Designing a minibinder against NADPH-dependent F420 reductase

Target, NADPH-dependent F420 reductase from the Terrabacteria group (possibly a single domain): MPERSSLRVAIIGGSGHLGLGLARRLHGAGVEVMVGSRDAARAQAAAQSIGLPSDAGRLNVEAARWAAVIVVTVPYDAHRQILESIAPVVSDKVIVDTTVRLGRSGERATPVHGSAAEEARELLPTARIVAGFHTVSAAMLADPAQRPHGHVLLCGDDPSAKERVAEMVRLLGMRAVDTGKLGQAGILESLAGLLLAINRRYKRRDLGIEVAGLD

Starting binder: MKEAVIYYEQNGERIAAYLELEEVDEDEYELDVRLEDEDGEFLDSFPIYMNPDGELFVVENGQIVDEPVGSGDYDLPEIYEDAKKFLLEYVAEN

Co-folded model of the target and the binder:
Amino acid sequence: MPERSSLRVAIIGGSGHLGLGLARRLHGAGVEVMVGSRDAARAQAAAQSIGLPSDAGRLNVEAARWAAVIVVTVPYDAHRQILESIAPVVSDKVIVDTTVRLGRSGERATPVHGSAAEEARELLPTARIVAGFHTVSAAMLADPAQRPHGHVLLCGDDPSAKERVAEMVRLLGMRAVDTGKLGQAGILESLAGLLLAINRRYKRRDLGIEVAGLD
Amino acid sequence: MKEAVIYYEQNGERIAAYLELEEVDEDEYELDVRLEDEDGEFLDSFPIYMNPDGELFVVENGQIVDEPVGSGDYDLPEIYEDAKKFLLEYVAEN
């Protein structure tokens, strides 16, 4: 069977805005998707809300066990707890960490030391961590009238894991841009803060970032 | 800084919403909303911001959204309305 036809993606914390947007678009592209939550009933409702059967909503650990690629879409405050809960089932799996670790300084996103993605590598040392999607708008993904726009900036230490995530990005109708090793994640997370400031200034929610001239 | 705790009931369980408000720049406010279950375990969190022209918005994992949904750890939209009211009342008094 073609590898794309067997791609199984779990969206952890997938009842949130970004997670649902990703799940909807991947499902529409023919990808097998499960939505995870800490509460099975919420996961079932989230799956149904985007046209999946209710049994595609599972506890996070069940969705993670099933998947080949695990996408983490939880706020930073929940990040450690959620990663620890799936740790028993993620050895050698690709984990896409979309978490933005920013400080609290009003609308200005102030970077803290390190990154959420590097914490994920520390917590899950046998998983293959890829950081990305930090500048992908949940509002853009949720709007069926919008064509996808913006690049998906990725970083990670494992080239084959980044290639697997790039395949998923292409199925979303977007382009992945490899920015290097996982140490780049703090910069990528900080770009989300910059984009947040730009969105606020221009009264938008759906802006993205593209590397001009790449093509 | 102004703080509050509001309690909610869901399926026989108490949810605590901890509110922590700061003026983070002139006429700009951040209200942190942190939810815990009855055992004190973290459920979810989101900031509500107010810009200088009085516009309110939620930021969730770097995203500007209409209302918080987060990881789906709560389904009590009144928490969001109560938090907005708390912020607006503070601003009106100060």
């Amino acid at each position: 069977m073609p590898e794309r036809s067997s791609l199984r993606v779990a969206i952890i914390g997938g009842s949130g805005h970004l997670g649902l947007g990703l799940a909807r678009r991947l499902h529409g592209a023919g990808v097998e998707v499960m939505v995870g939550s800490r509460d099975a009933a919420r996961a079932q409702a989230a799956a149904q809300s985007i046209g999946l059967p209710s049994d595609a909503g599972r506890l996070n650990v069940e969705a993670a066990r099933w998947a080949a690629v695990i996408v983490v879409t939880v706020p930073y405050d929940a990040h450690r707890q959620i990663l620890e809960s799936i740790a028993p089932v993620v050895s050698d799996k690709v984990i896409v960490d979309t978490t933005v670790r920013l400080g609290r300084s009003g609308e200005r996103a102030t970077p803290v030391h390190g990154s959420a993605a590097e914490e994920a590598r520390e917590l899950l040392p046998t998983a293959r961590i890829v950081a990305g999607f930090h500048t992908v708008s949940a509002a853009m993904l949720a709007d069926p009238a919008q064509r996808p726009h913006g690049h998906v900036l990725l970083c990670g230490d494992d080239p084959s894991a980044k290639e697997r995530v790039a395949e998923m990005v292409r199925l979303l109708g977007m382009r992945a841009v490899d920015t290097g090793k996982l140490g780049q994640a703090g910069i990528l997370e900080s770009l989300a803060g910059l984009l947040l400031a730009i969105n606020r200034r221009y009264k938008r929610r759906d802006l993205g970032i593209e590397v001009a001239g790449l093509d | 800084m102004k703080e509050a705790v509001i309690y909610y009931e869901q399926n026989g369980e108490r949810i605590a919403a901890y509110l922590e408000l700061e003026e983070v720049d002139e006429d700009e406010y951040e209200l942190d909303v942190r939810l815990e279950d009855e055992d004190g375990e973290f459920l979810d969190s989101f900031p509500i911001y107010m810009n200088p022209d009085g516009e309110l918005f939620v930021v969730e994992n770097g995203q500007i959204v209409d209302e918080p949904v987060g990881s789906g750890d709560y389904d009590l939209p009144e928490i969001y309305e109560d938090a907005k009211k708390f912020l607006l009342e503070y601003v009106a008094e100060n």

All structures and effects described here are computed from models of the interface, not measured.

The first variant makes the binder substitutions Y49F and G62F, and its predicted binding outlook is positive. Loop residue G62 only grazes target L196, whereas F62 lies against a largely nonpolar patch of target V100, L102, A192, G193 and L196. On strand 4, F49 gives up the tyrosine's hydrogen bond to the backbone of target G106 and rests on target R200. Covering the patch plausibly outweighs the polar contacts lost here and elsewhere, though neither substitution is tested alone. This variant becomes the working design.

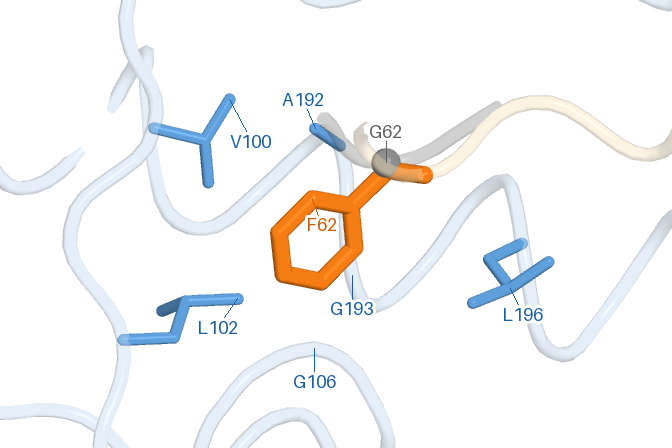
G62F near target V100, L102, A192, G193 and L196, with the old residue in gray, the new one in orange and target residues in blue. In every panel, a dashed line is a polar contact in that particular model; a bond that most other predictions lack is treated as absent in the text.

Swap in D53E and E67Q, both in loops, and the binder is predicted to bind much like the working design. Q67 gains a backbone hydrogen bond with target H17, but E53, despite keeping the charge, loses the salt bridge to target K203. Binder E28 also loses its bridge to target R200. The changes may offset each other, and neither is kept.

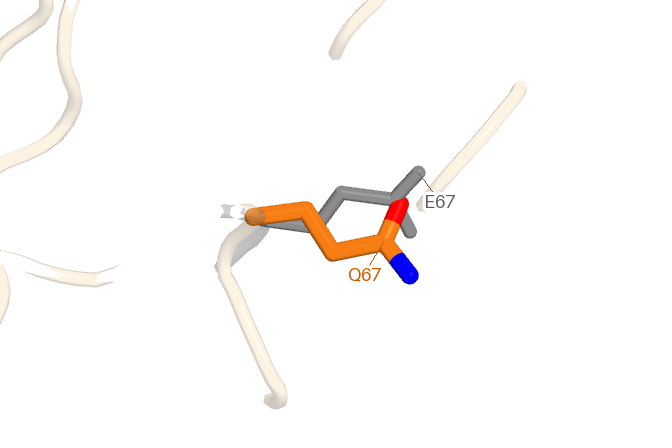
E67Q, with no target residue near enough to be drawn.

The I64Q and D66R variant's affinity is estimated to be lower than that of the working design. I64, on strand 6, sits against target L196, N199, R200 and R205, while loop residue D66 pairs with target R205. The variant cannot be placed reliably on the target, so its contacts are unknown. Making a packing residue polar and facing arginine with arginine are both plausible causes. The pair is dropped.

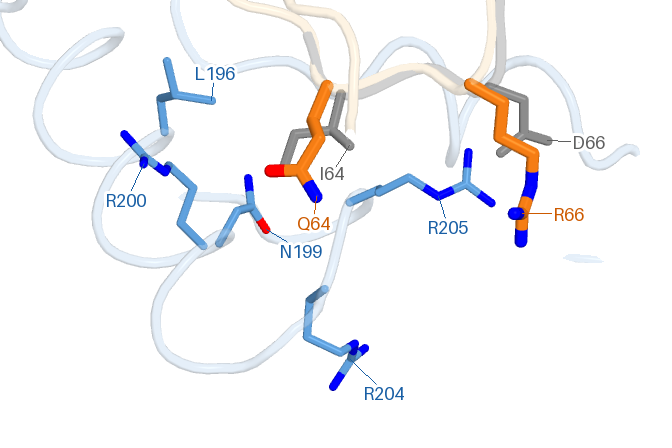
I64Q and D66R with target L196, N199, R200, R204 and R205.

Versus the working design, F49E with F57W is predicted to bind about equally well. E49 replaces ring packing with salt bridges to target R104 and R200, and W57 on strand 5 reaches target K203 as well as R200. Meanwhile binder F62 loses touch with target A192 and G193, and binder E28 loses its bridge to target R200, perhaps cancelling the gains. The working design stays as it is.

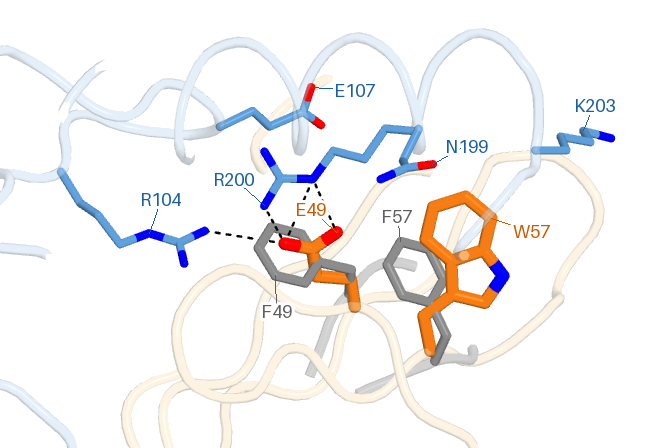
F49E and F57W near target R104, R200 and K203.

For the loop substitutions S71D and D73G, the computed binding outlook is positive. S71 offers a hydrogen bond to target R38; D71 forms a salt bridge with it and hydrogen bonds to its backbone and to target S15 and S37. D73 holds a negative charge near target D39, whereas G73 makes a backbone hydrogen bond there. Shifting the acid from a repelling neighbor to an attracting one probably helps. Both are carried forward.

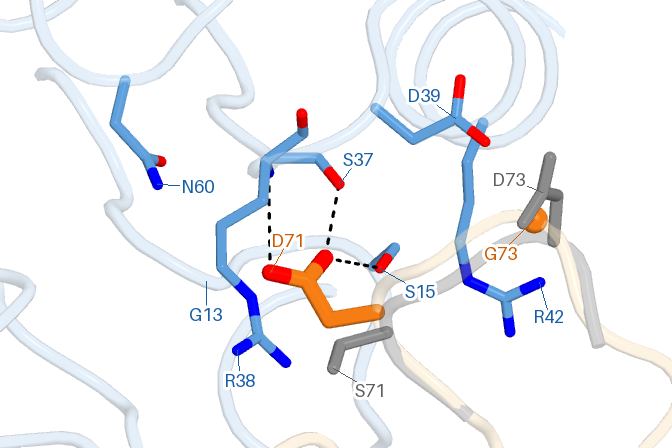
S71D and D73G with target S15, S37, R38 and D39.

Swap in V24H, F49Q and D53W and the model gives a weaker binder. On strand 2, H24 loses valine's packing against target R108, and W53 loses the salt bridge to target K203; neither finds a lasting new partner. Q49 hydrogen bonds to target R200 instead of packing against it. The lost contacts may explain the decline, but their shares cannot be separated. None is kept.

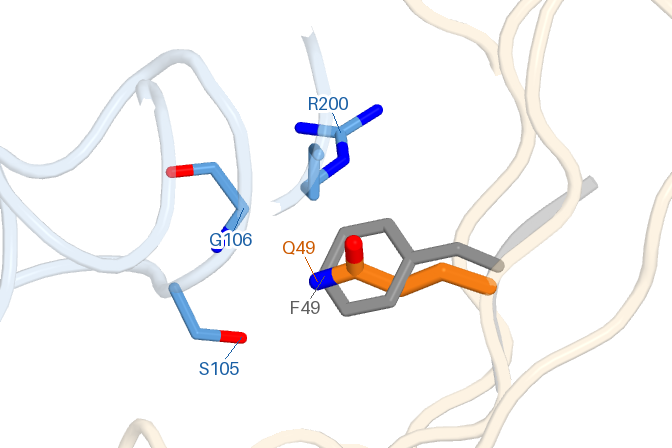
F49Q beside target S105, G106 and R200.

The F42Y and F62M variant's affinity is estimated to be close to that of the working design. Loop residue Y42 stays against target D77 and A78 but loses phenylalanine's contacts with target P75 and R38. M62 still covers target V100, L102 and A192, though no longer S105 or G193. Both large side chains seem to preserve enough packing, but neither is adopted.

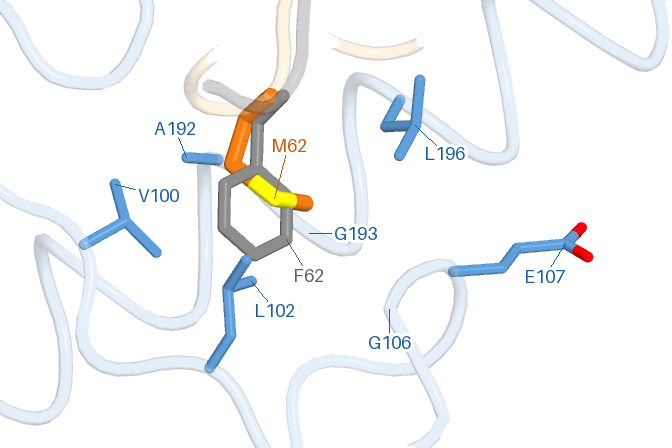
F62M among target V100, L102, A192 and G193.

Versus the working design, the loop pair N61Y and G70W is expected to bind worse. Y61 extends packing from target P75 to V74, while W70 only keeps the backbone hydrogen bond that glycine makes with target R42. Nearby, binder D71 stops packing against target S37, and binder G73 loses its bond to target D39. The added bulk may disturb this loop, and both are discarded.

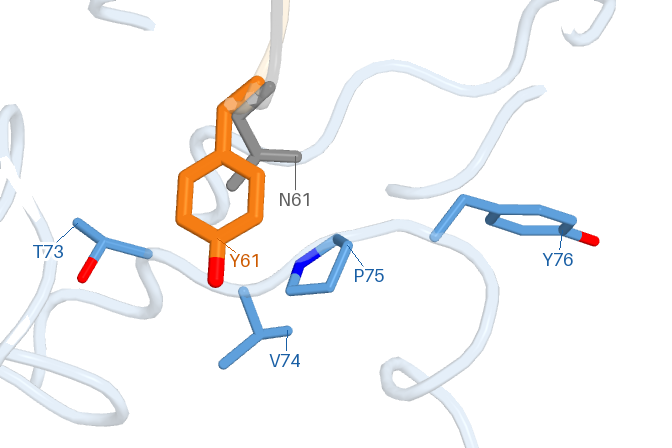
N61Y next to target T73, V74, P75 and Y76.

With F49Q, F62L and D71N, the predicted binding outlook is negative. Q49 again trades packing for a hydrogen bond to target R200. L62 retains the same reduced set of contacts as M62, so that shrinkage is not an obvious cause. Uncharged N71 gives up the salt bridge and hydrogen bonds around target R38, and binder E22 and E55 lose bridges to target R104 and K203, respectively. The losses may add up, and the set is rejected.

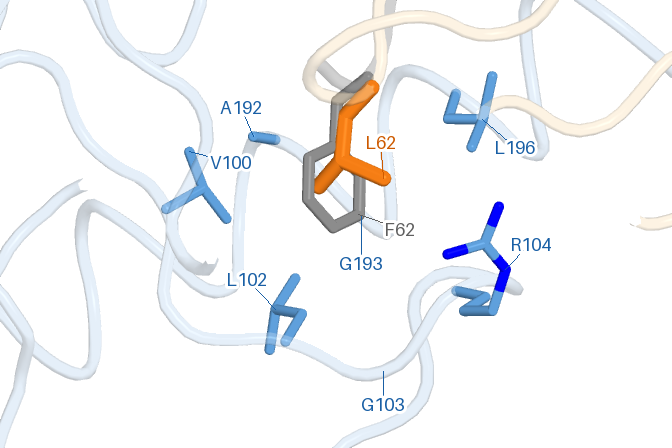
F62L with target V100, L102, A192 and G193.

Swap in E30T and Q63L and the binder ends up weaker in the prediction. On strand 3, T30 touches target G106 in place of a salt bridge to target R104. On strand 6, Q63 hydrogen bonds to the backbone of target V136 and A138, which leucine's side chain cannot do; L63 merely brushes that segment. Either polar loss could matter, and neither substitution is kept.

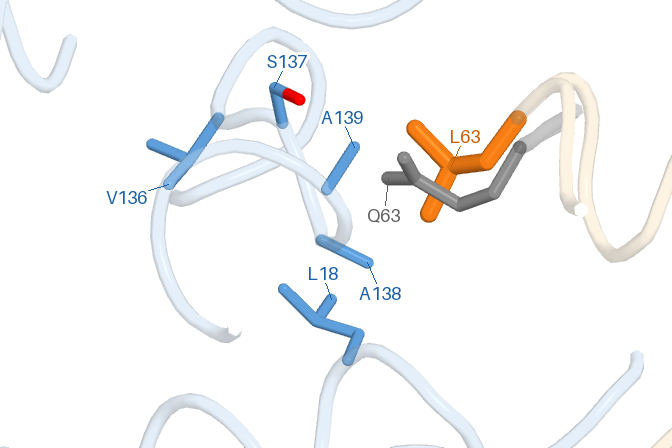
Q63L near target L18, V136, S137 and A138.

The E28M and F42N variant's affinity is estimated to fall below that of the working design. M28, on strand 3, removes a negative charge near target E107 but makes little contact itself. N42 loses all of phenylalanine's steady contacts, including packing against target P75, D77 and A78. That loss seems the likelier cause, although salt bridges elsewhere also disappear. Both are dropped.

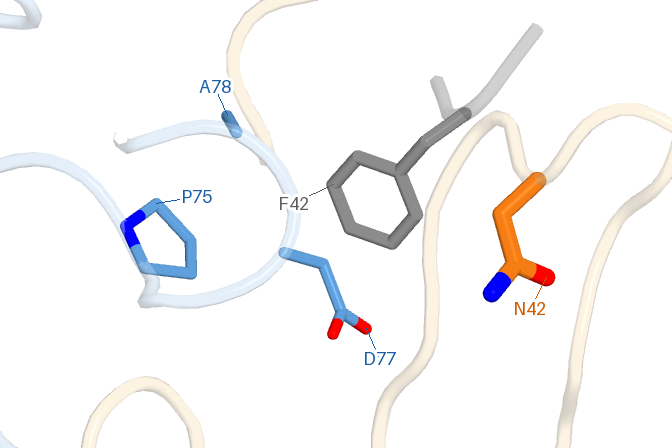
F42N beside target P75, D77 and A78.

Versus the working design, N61H with Q63L is modelled as binding worse. H61 keeps contact with target P75, adds target T73 and V74, and hydrogen bonds to the latter's backbone. L63 rests on target A138 without glutamine's hydrogen bonds. Both variants containing Q63L fare worse, which suggests those bonds matter, though it is never tested alone. The pair is set aside.

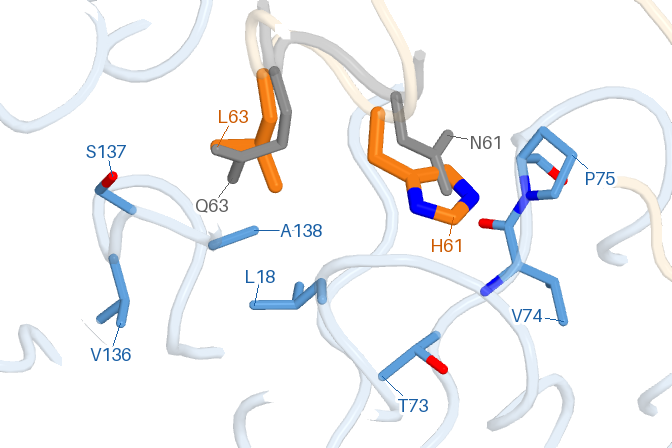
Q63L and N61H with target T73, V74, P75, V136 and A138.

For R34Y with D71L, the computed binding outlook is neutral. Y34, on strand 3, loses the salt bridge to target D77. L71 replaces aspartate's polar network with packing and a backbone hydrogen bond at target R38. New hydrogen bonds from binder S45 to target D77 and binder G72 to target R38 may compensate, so an acid at position 71 appears replaceable. The working design is unchanged.

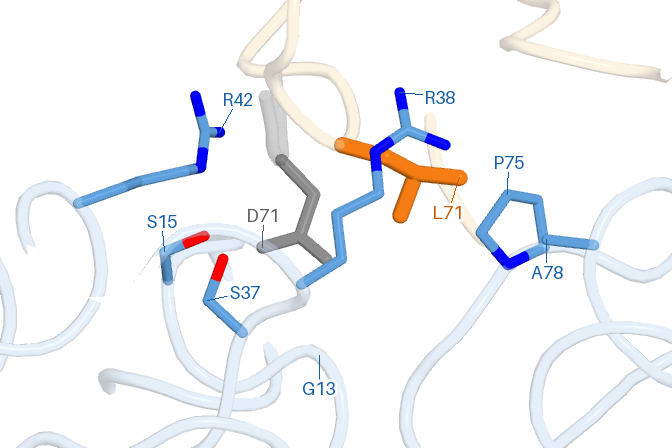
D71L near target S15, S37, R38 and R42.

Swap in V5T and G72A and the result is predicted to be a stronger binder. Position 5, on strand 1, has no lasting target contact before or after, and loop residue 72 only skims the surface near target D39 in either form. Their own contacts do not explain the gain. It may be indirect: binder D44 gains a salt bridge to target R38 and binder D71 a bond to the backbone of target S15, although binder G73 loses its bond to target D39. Both join the working design.

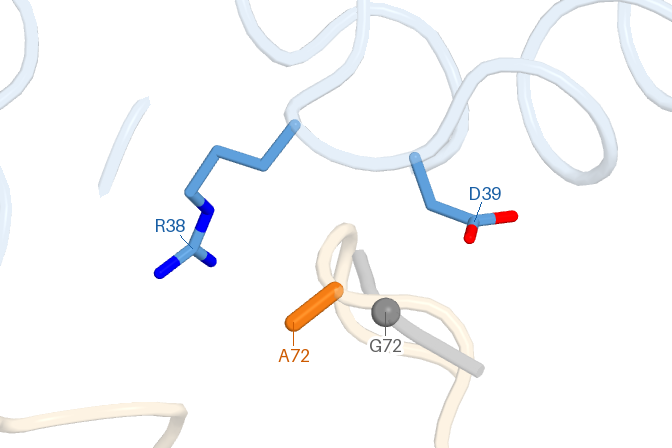
G72A beside target R38 and D39.

The P47Q, E60Q and V69L variant's affinity is estimated to exceed that of the working design. Position 47, on strand 4, remains at the fringe of target S105. Q60, on strand 5, still hydrogen bonds to target H17, though no longer to its backbone. Loop residue L69 stays against target G16 and H17 but loses a backbone bond with target R42. Binder E67 gains a backbone bond with target H17, and binder A72 settles against target R42. With gains and losses mixed, the contacts give no clear cause. All three are kept.

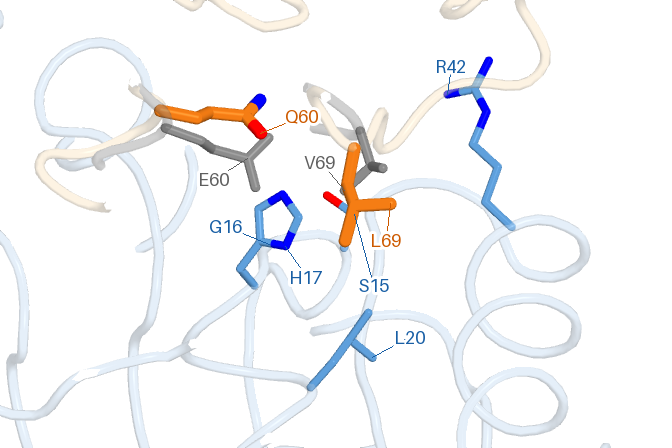
V69L and E60Q with target G16, H17, L20 and R42.

The best design overall carries V5T, P47Q, Y49F, E60Q, G62F, V69L, S71D, G72A and D73G, and is predicted to bind far better than the starting binder.

Final binder: MKEATIYYEQNGERIAAYLELEEVDEDEYELDVRLEDEDGEFLDSFQIFMNPDGELFVVQNFQIVDEPLGDAGYDLPEIYEDAKKFLLEYVAEN

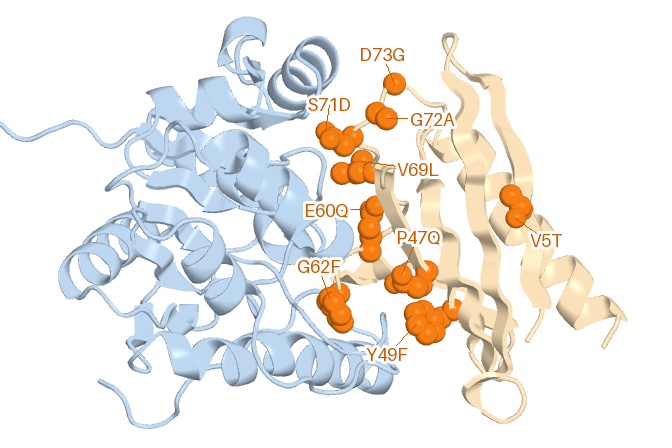
The final complex, with the target in pale blue, the binder in pale orange and side chains that differ from the start as orange spheres.

The predictions favor a binder that combines hydrophobic packing with acidic side chains facing the target's basic residues. Binder position 62 suits a large nonpolar residue, phenylalanine or methionine, against target V100 and L102, and position 42 suits an aromatic ring against target D77 and A78. Binder F49, F57, V59 and I64 cover the helix bearing target L196 and R200, while L69 covers target G16 and H17.

Among polar contacts, the models favor binder Q63 bonding to the backbone of target V136 and A138, acids at binder positions 53 and 55 facing target K203, and one at 66 facing target R205. Aspartate at 71 suits target R38, although leucine is tolerated in one combination. They argue against an acid at 73 beside target D39, polar replacements at 42 or 64, a positive charge at 66, leucine at 63, and bulky rings at 61 and 70 together. Every variant combines substitutions, so each single-position preference remains an inference.